Redesigning a minibinder for a Tissierellia metallopeptidase family protein

The starting design is a 75-residue minibinder that lays its first strand alongside a strand of its target, a metallopeptidase family protein from Tissierellia.

Target sequence: MRNFPDIDRVQEMLDEIAMGLPKEFFDGLNNGIVLIEEEKFHPETMMNLSKLNIMGEYVREITGNSIRIYYGSFKRLYEGSPEAYIKLRLEDTLLHEFRHHLEHRAGVNDLILEDKRNMERYRERWER

Starting design: MPQIIRITFFNDDRFYVLEFEARDDEAEEVLARLSALLRQAPNMDRETFERELRALVRYVREEMGLERARVRPLN

Predicted structure:
């Protein structure tokens, strides 16, 4: 039987995960963690006749930074899975996006600390 | 097509959830207003922050017409 938790239950899981994180993770995350009802697809999947879901993303805008989690994408991918497994997948996605947030913050700090050689390493990484 | 949006955010040792139904352009405006409030939050005590947060939600409900908008702290 294929079931998936409703959006209220997924919100509860995300909140439990978020409240268990070090509070400093939230510094500079001025739009918070946004749970969005609809699914999101990769733009490139429209060209390949297959659909790849975006599960989460870290969004940087002038107005604020957010982590976005797409309920519809999780429902499509994990329908029929046990809740414990769904929660693990939510946690993995959320932490992946928090890694991006923390990396952005660390990049700003590295510039302040005047480590010029680390700047060249950062340039090499964006070439992949 | 409006969809459910829920935002979990943190301020002054407390988590909050702001919930609403909105089109993408409306959601972006709510997010921009929330971000502006959160940037000012270090200058507020919790009572002031929560008053400003409820004023934001009232604006979202009454001026933007998102009648289901609401905010609550997490326990």
């Amino acid at each position: 039987m294929r079931n998936f938790p409703d959006i209220d239950r997924v919100q509860e899981m995300l909140d439990e995960i978020a409240m268990g994180l070090p509070k400093e993770f939230f510094d500079g995350l001025n739009n918070g963690i946004v749970l969005i009802e609809e699914e999101k697809f990769h733009p490139e999947t429209m060209m390949n006749l297959s659909k790849l879901n975006i599960m989460g993303e870290y969004v940087r805008e002038i107005t604020g930074n957010s982590i976005r989690i797409y309920y519809g994408s999780f429902k499509r991918l994990y329908e029929g899975s046990p809740e414990a497994y769904i929660k693990l997948r939510l946690e993995d996605t959320l932490l992946h996006e928090f890694r991006h947030h923390l990396e952005h913050r660390a990049g700003v700090n590295d510039l302040i600390l005047e480590d010029k050689r680390n700047m060249e390493r950062y340039r090499e990484r964006w070439e992949r | 097509m409006p969809q459910i949006i829920r935002i979990t955010f943190f301020n002054d040792d407390r988590f909050y959830v702001l919930e609403f139904e909105a089109r993408d352009d409306e959601a972006e405006e709510v997010l921009a207003r929330l971000s502006a409030l959160l940037r000012q939050a270090p200058n507020m005590d919790r009572e002031t922050f929560e008053r400003e947060l409820r004023a934001l939600v009232r604006y979202v409900r009454e001026e933007m017409g998102l009648e289901r908008a609401r905010v609550r702290p997490l326990n």

Backbone hydrogen bonds join binder Ile4, Arg6 and Thr8 to target Glu37, Leu35 and Ile33. Binder Phe10 and Phe15 rest against a helical patch around target Lys23 and Phe26, while the binder's first helix meets the target loops bearing Asn30 and Thr63. Every structure and effect on binding described here comes from a computer prediction, with nothing measured. Each trial mutates the best binder so far, called the incumbent.

1. What does R6E do in the binder's first strand? It underperforms the starting design by a wide margin in silico. Binder Arg6 forms a salt bridge with target Asp8 and leans on target Gln11, whereas the variant cannot be placed reliably. A glutamate here probably repels that aspartate.

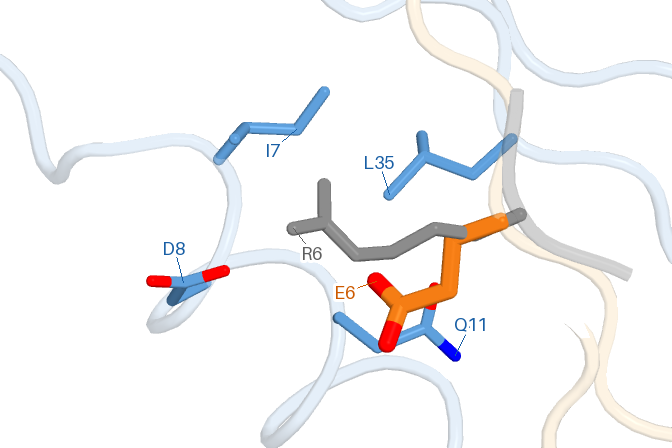
R6E laid onto the earlier pose, with the old side chain gray, the new one orange, and target Ile7, Asp8, Gln11 and Leu35 blue. Dashes in these pictures mark polar contacts in a single prediction; a bond that most other predictions lack is treated as absent in the text.

2. How does I5M fare on the same strand? It underperforms the incumbent. Binder Ile5 sits against target Ile36, but methionine only grazes target Val34 and Leu35, and binder Gln3 loses its hydrogen bonds to the target backbone. Being hydrophobic is apparently not enough to replace isoleucine here.

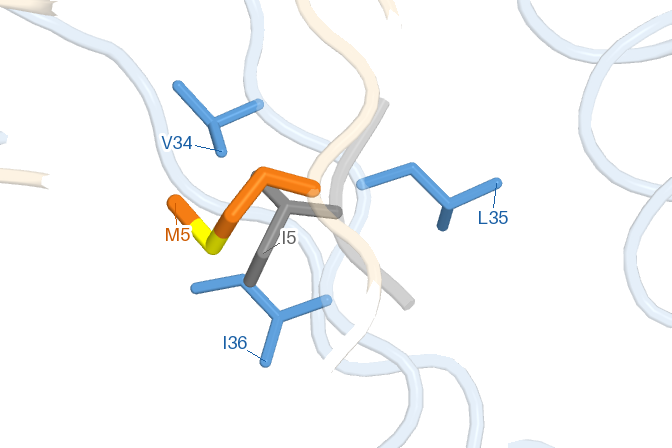
I5M beside target Val34, Leu35 and Ile36.

3. What happens when Q3Y, F9Q and S35A are combined? The variant underperforms severely. In the incumbent, binder Gln3 hydrogen-bonds to the backbone of target Glu37 and Glu38, binder Ser35 does likewise at target Thr63, and binder Phe9 brushes target Gly32. No dependable pose emerges after the mutations, and none can be blamed individually.

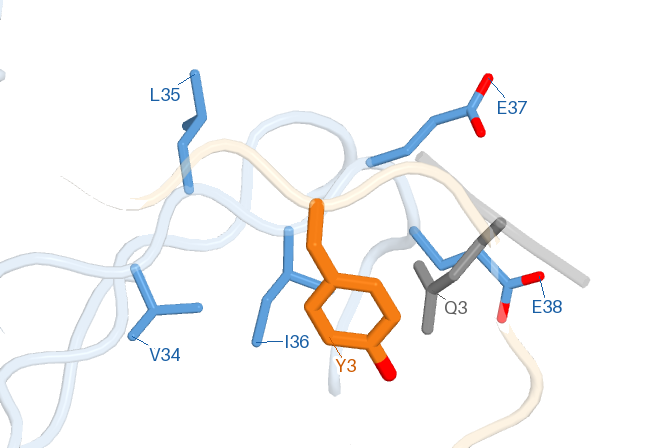
Q3Y laid onto the earlier pose, with target Val34, Leu35, Ile36, Glu37 and Glu38.

4. How does R6H compare with the incumbent? It performs about equally in silico and is not kept. Histidine gives up the salt bridge to target Asp8 but hydrogen-bonds to target Gln11 and preserves the backbone pairing with target Leu35. Read alongside R6E, this suggests that avoiding a negative charge matters more than supplying a positive one.

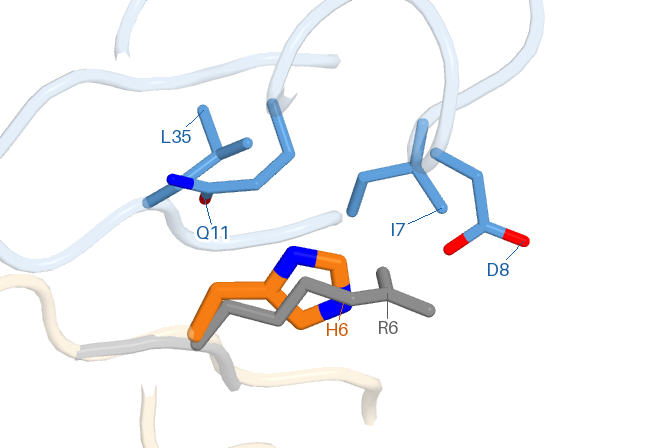
R6H among target Ile7, Asp8, Gln11 and Leu35.

5. What follows from F9Y, which adds a hydroxyl group in the first strand? The design underperforms heavily. Either ring makes only glancing contact with target Gly32, so the local contacts do not explain the drop. Elsewhere, binder Ile5 and Ser35 lose their packing against target Ile36 and Asn30, which may reflect a shift in how the binder sits.

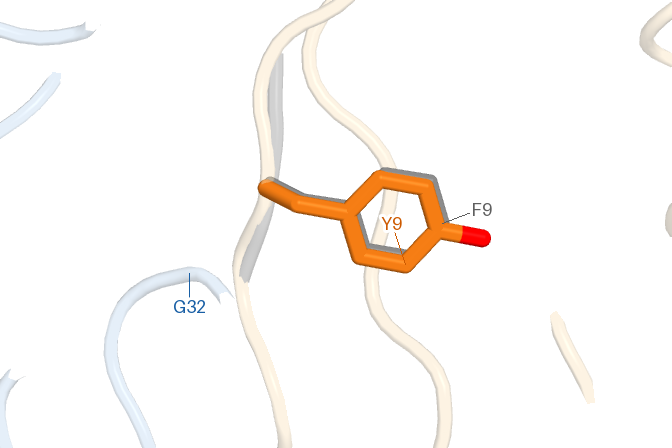
F9Y near target Gly32.

6. What is the joint effect of I5N, F15V and E28I? Together they greatly underperform the incumbent, and the binder's placement becomes uncertain. Binder Ile5 normally meets target Ile36, binder Phe15 covers target Ala18, Met19, Lys23 and Phe26, and binder Glu28 forms a salt bridge with target Arg68. Lost hydrophobic surface and lost charge pairing are both plausible causes, but this trial cannot separate them.

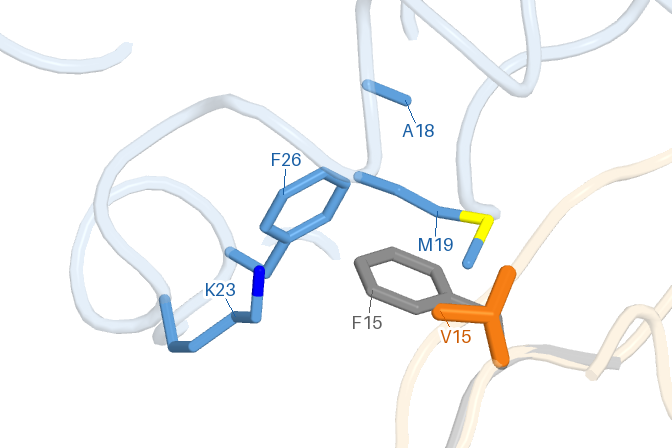
F15V laid onto the earlier pose, with target Ala18, Met19, Lys23 and Phe26.

7. Where does I5K leave the design? It underperforms sharply in silico. Lysine loses the contact with target Ile36 and only skims target Leu35. Binder Gln3 trades its hydrogen bonds to the target backbone for one to the side chain of target Glu38. A charged residue seems to suit this nonpolar spot even less than methionine does.

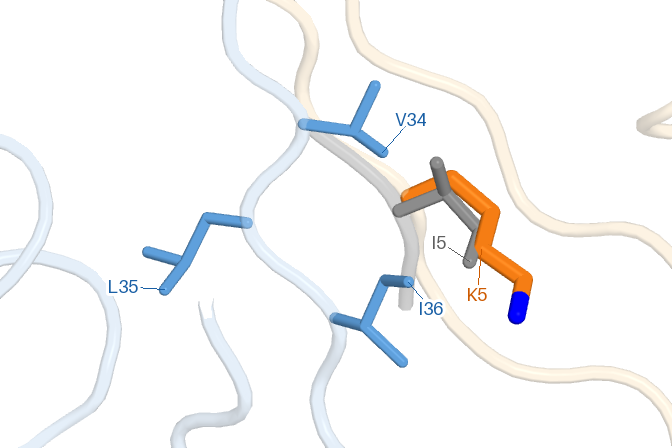
I5K beside target Val34, Leu35 and Ile36.

8. What does P73T do in the binder's third strand? It outperforms the incumbent and is carried forward. Neither residue makes a lasting contact with the target, so the interface offers no explanation. Threonine favors strands and restores the backbone NH that proline lacks, so it may steady the binder's own sheet.

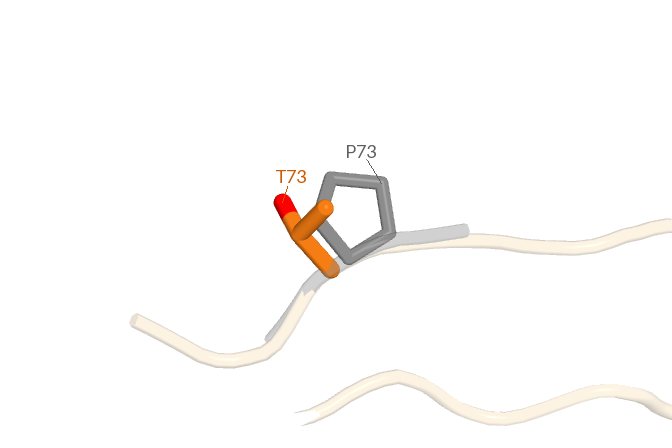
P73T, with no target residue close enough to be drawn.

9. How does the new incumbent respond to F10D? The variant underperforms drastically. Binder Phe10, in the first strand, lies against target Lys23 and Phe26, and with aspartate there is no trustworthy pose. Although the lysine might look like a partner for an acid, its hydrocarbon stem and the neighboring ring probably call for nonpolar cover.

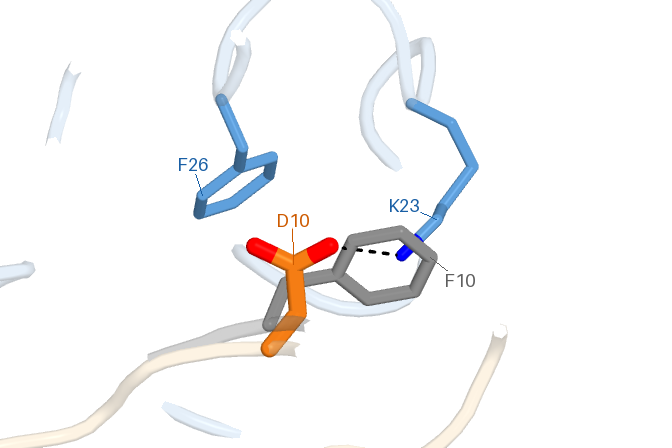
F10D laid onto the earlier pose, with target Lys23 and Phe26.

10. What comes of R39I in the binder's first helix? It underperforms by a large margin. Binder Arg39 hydrogen-bonds to the backbone of target Thr63, which an isoleucine side chain cannot do, and the replacement scarcely reaches target Asn30. The backbone pairing of binder Ile4 with target Glu37 also disappears, so the arginine may help position the whole binder.

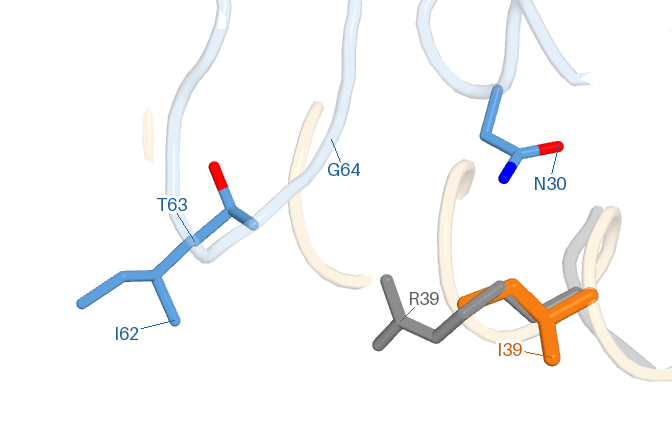
R39I with target Asn30, Ile62, Thr63 and Gly64.

11. How does F10M fare? It outperforms the incumbent in silico and joins P73T. Methionine keeps the contacts with target Lys23 and Phe26, and binder Asp13 now settles against that lysine too. A flexible nonpolar chain may fit this patch more comfortably than a rigid ring, while supplying the cover that aspartate cannot.

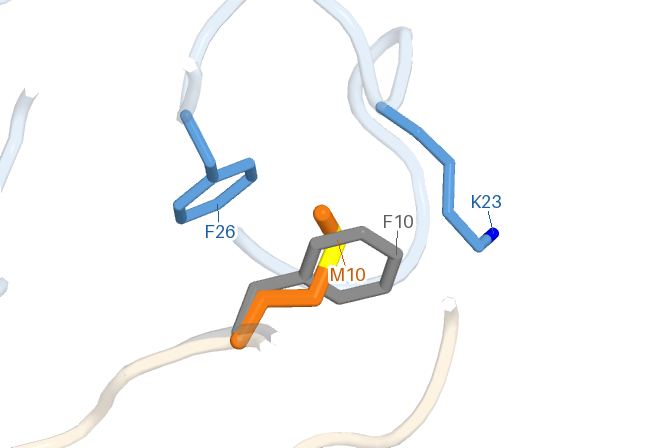
F10M beside target Lys23 and Phe26.

12. What is the effect of I5V, which shortens the side chain by one carbon? It underperforms the incumbent. Valine no longer reaches target Ile36 and only brushes target Val34 and Leu35. Since valine also favors strands, the likelier cause is the missing contact, a loss it shares with methionine and lysine.

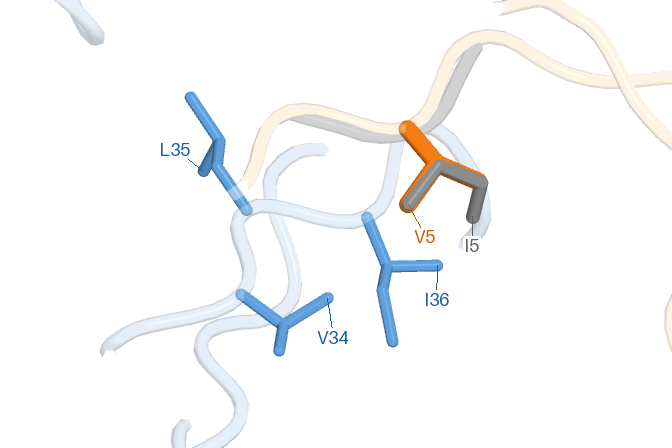
I5V beside target Val34, Leu35 and Ile36.

13. What about D13E, in a binder loop? It comes out about level with the incumbent, which stays. The longer acid has less contact with target Lys23, and binder Arg39 loses a hydrogen bond to the backbone of target Ile62. Neither interaction appears decisive.

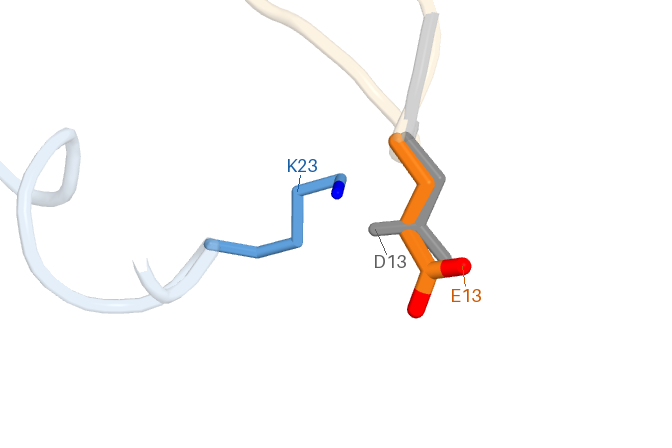
D13E near target Lys23.

14. How does V17K play out in the second strand? The variant underperforms in silico. Binder Val17 hardly meets target Gln11 and Asp15, while lysine lies against that glutamine. However, binder Gln3 loses its hold on target Glu37 and Glu38, and this loss at the end of the paired strands may outweigh the local gain.

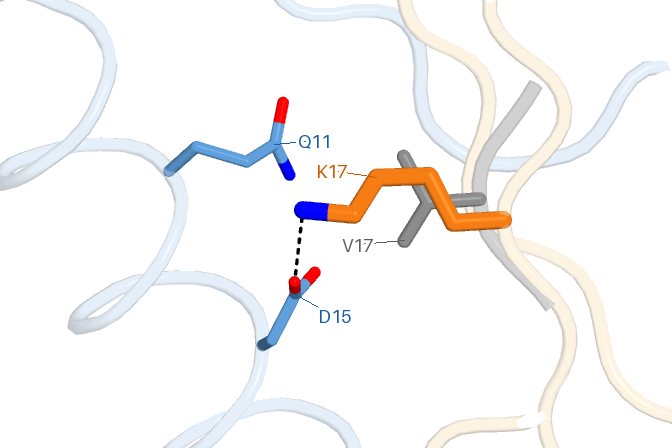
V17K with target Gln11 and Asp15.

15. What happens when I5V, S35G and L38M arrive together? They outperform the incumbent, and all three are kept. In the helix, binder Ser35 contacts target Asn30 and the backbone of target Thr63, whereas glycine uses its own backbone to hydrogen-bond to target Asn31. Binder Met38 takes over leucine's contact with target Asn30, and binder Val5 again falls short of target Ile36. Because I5V alone underperforms, the gain probably involves one or both helix mutations, perhaps through a closer fit to the target loop.

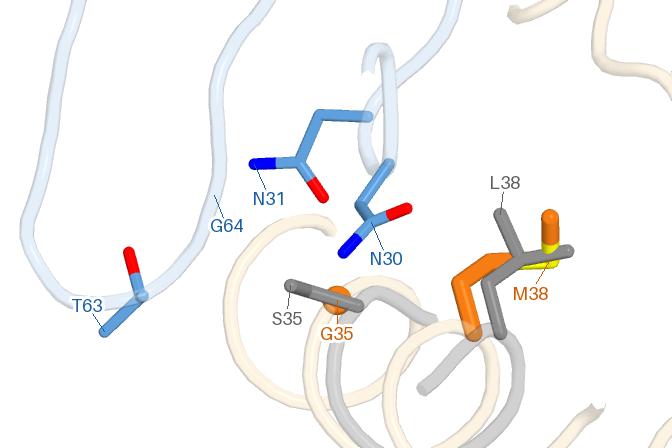
S35G and L38M with target Asn30, Asn31, Thr63 and Gly64.

16. What do Q3N, D13R and L31Y do as a set? They roughly match the incumbent and are not adopted. Binder Asn3 keeps the hydrogen bond to the backbone of target Glu38 but loses the one to target Glu37, and binder Arg13 has only slight contact with target Lys23. Where binder Leu31 rests on target Asn31, tyrosine makes a backbone hydrogen bond to it and reaches target Val34 and Arg68. Gains and losses may cancel, or each may matter little.

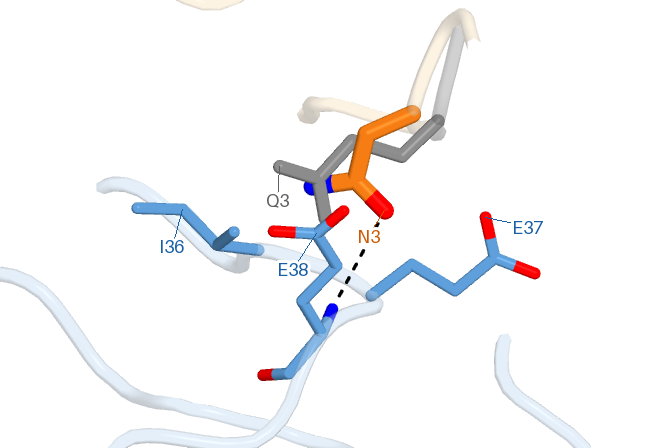
Q3N beside target Ile36, Glu37 and Glu38.

The best design comes from trial 15. It carries I5V, F10M, S35G, L38M and P73T, far outperforms the starting design in silico, and has a confidently predicted interface.

Final design: MPQIVRITFMNDDRFYVLEFEARDDEAEEVLARLGALMRQAPNMDRETFERELRALVRYVREEMGLERARVRTLN

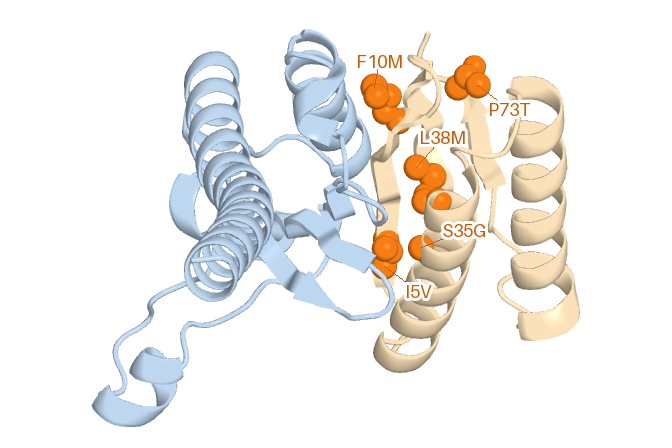
The whole final complex, with the target pale blue, the binder pale orange, and side chains that differ from the start as orange spheres.

The predictions favor a binder whose first strand pairs with the target backbone through binder Ile4, Arg6 and Thr8, with binder Gln3 securing the end. Binder position 6 accepts arginine or histidine near target Asp8 and Gln11. The target patch spanning Ala18, Met19, Lys23 and Phe26 appears to want nonpolar cover, supplied by binder Met10 and Phe15. In the binder's helix, the favored arrangement has Gly35 and Met38 against target Asn31 and Asn30, binder Arg39 bonded to the backbone of target Thr63, and binder Glu28 paired with target Arg68. Away from the interface, threonine is preferred to proline at binder position 73.

The predictions disfavor acids at binder positions 6 and 10, lysine at 5 or 17, tyrosine at 9 and isoleucine at 39. At binder position 5, isoleucine outperforms every replacement tried alone, so the valine in the final design is no evidence that the target prefers it.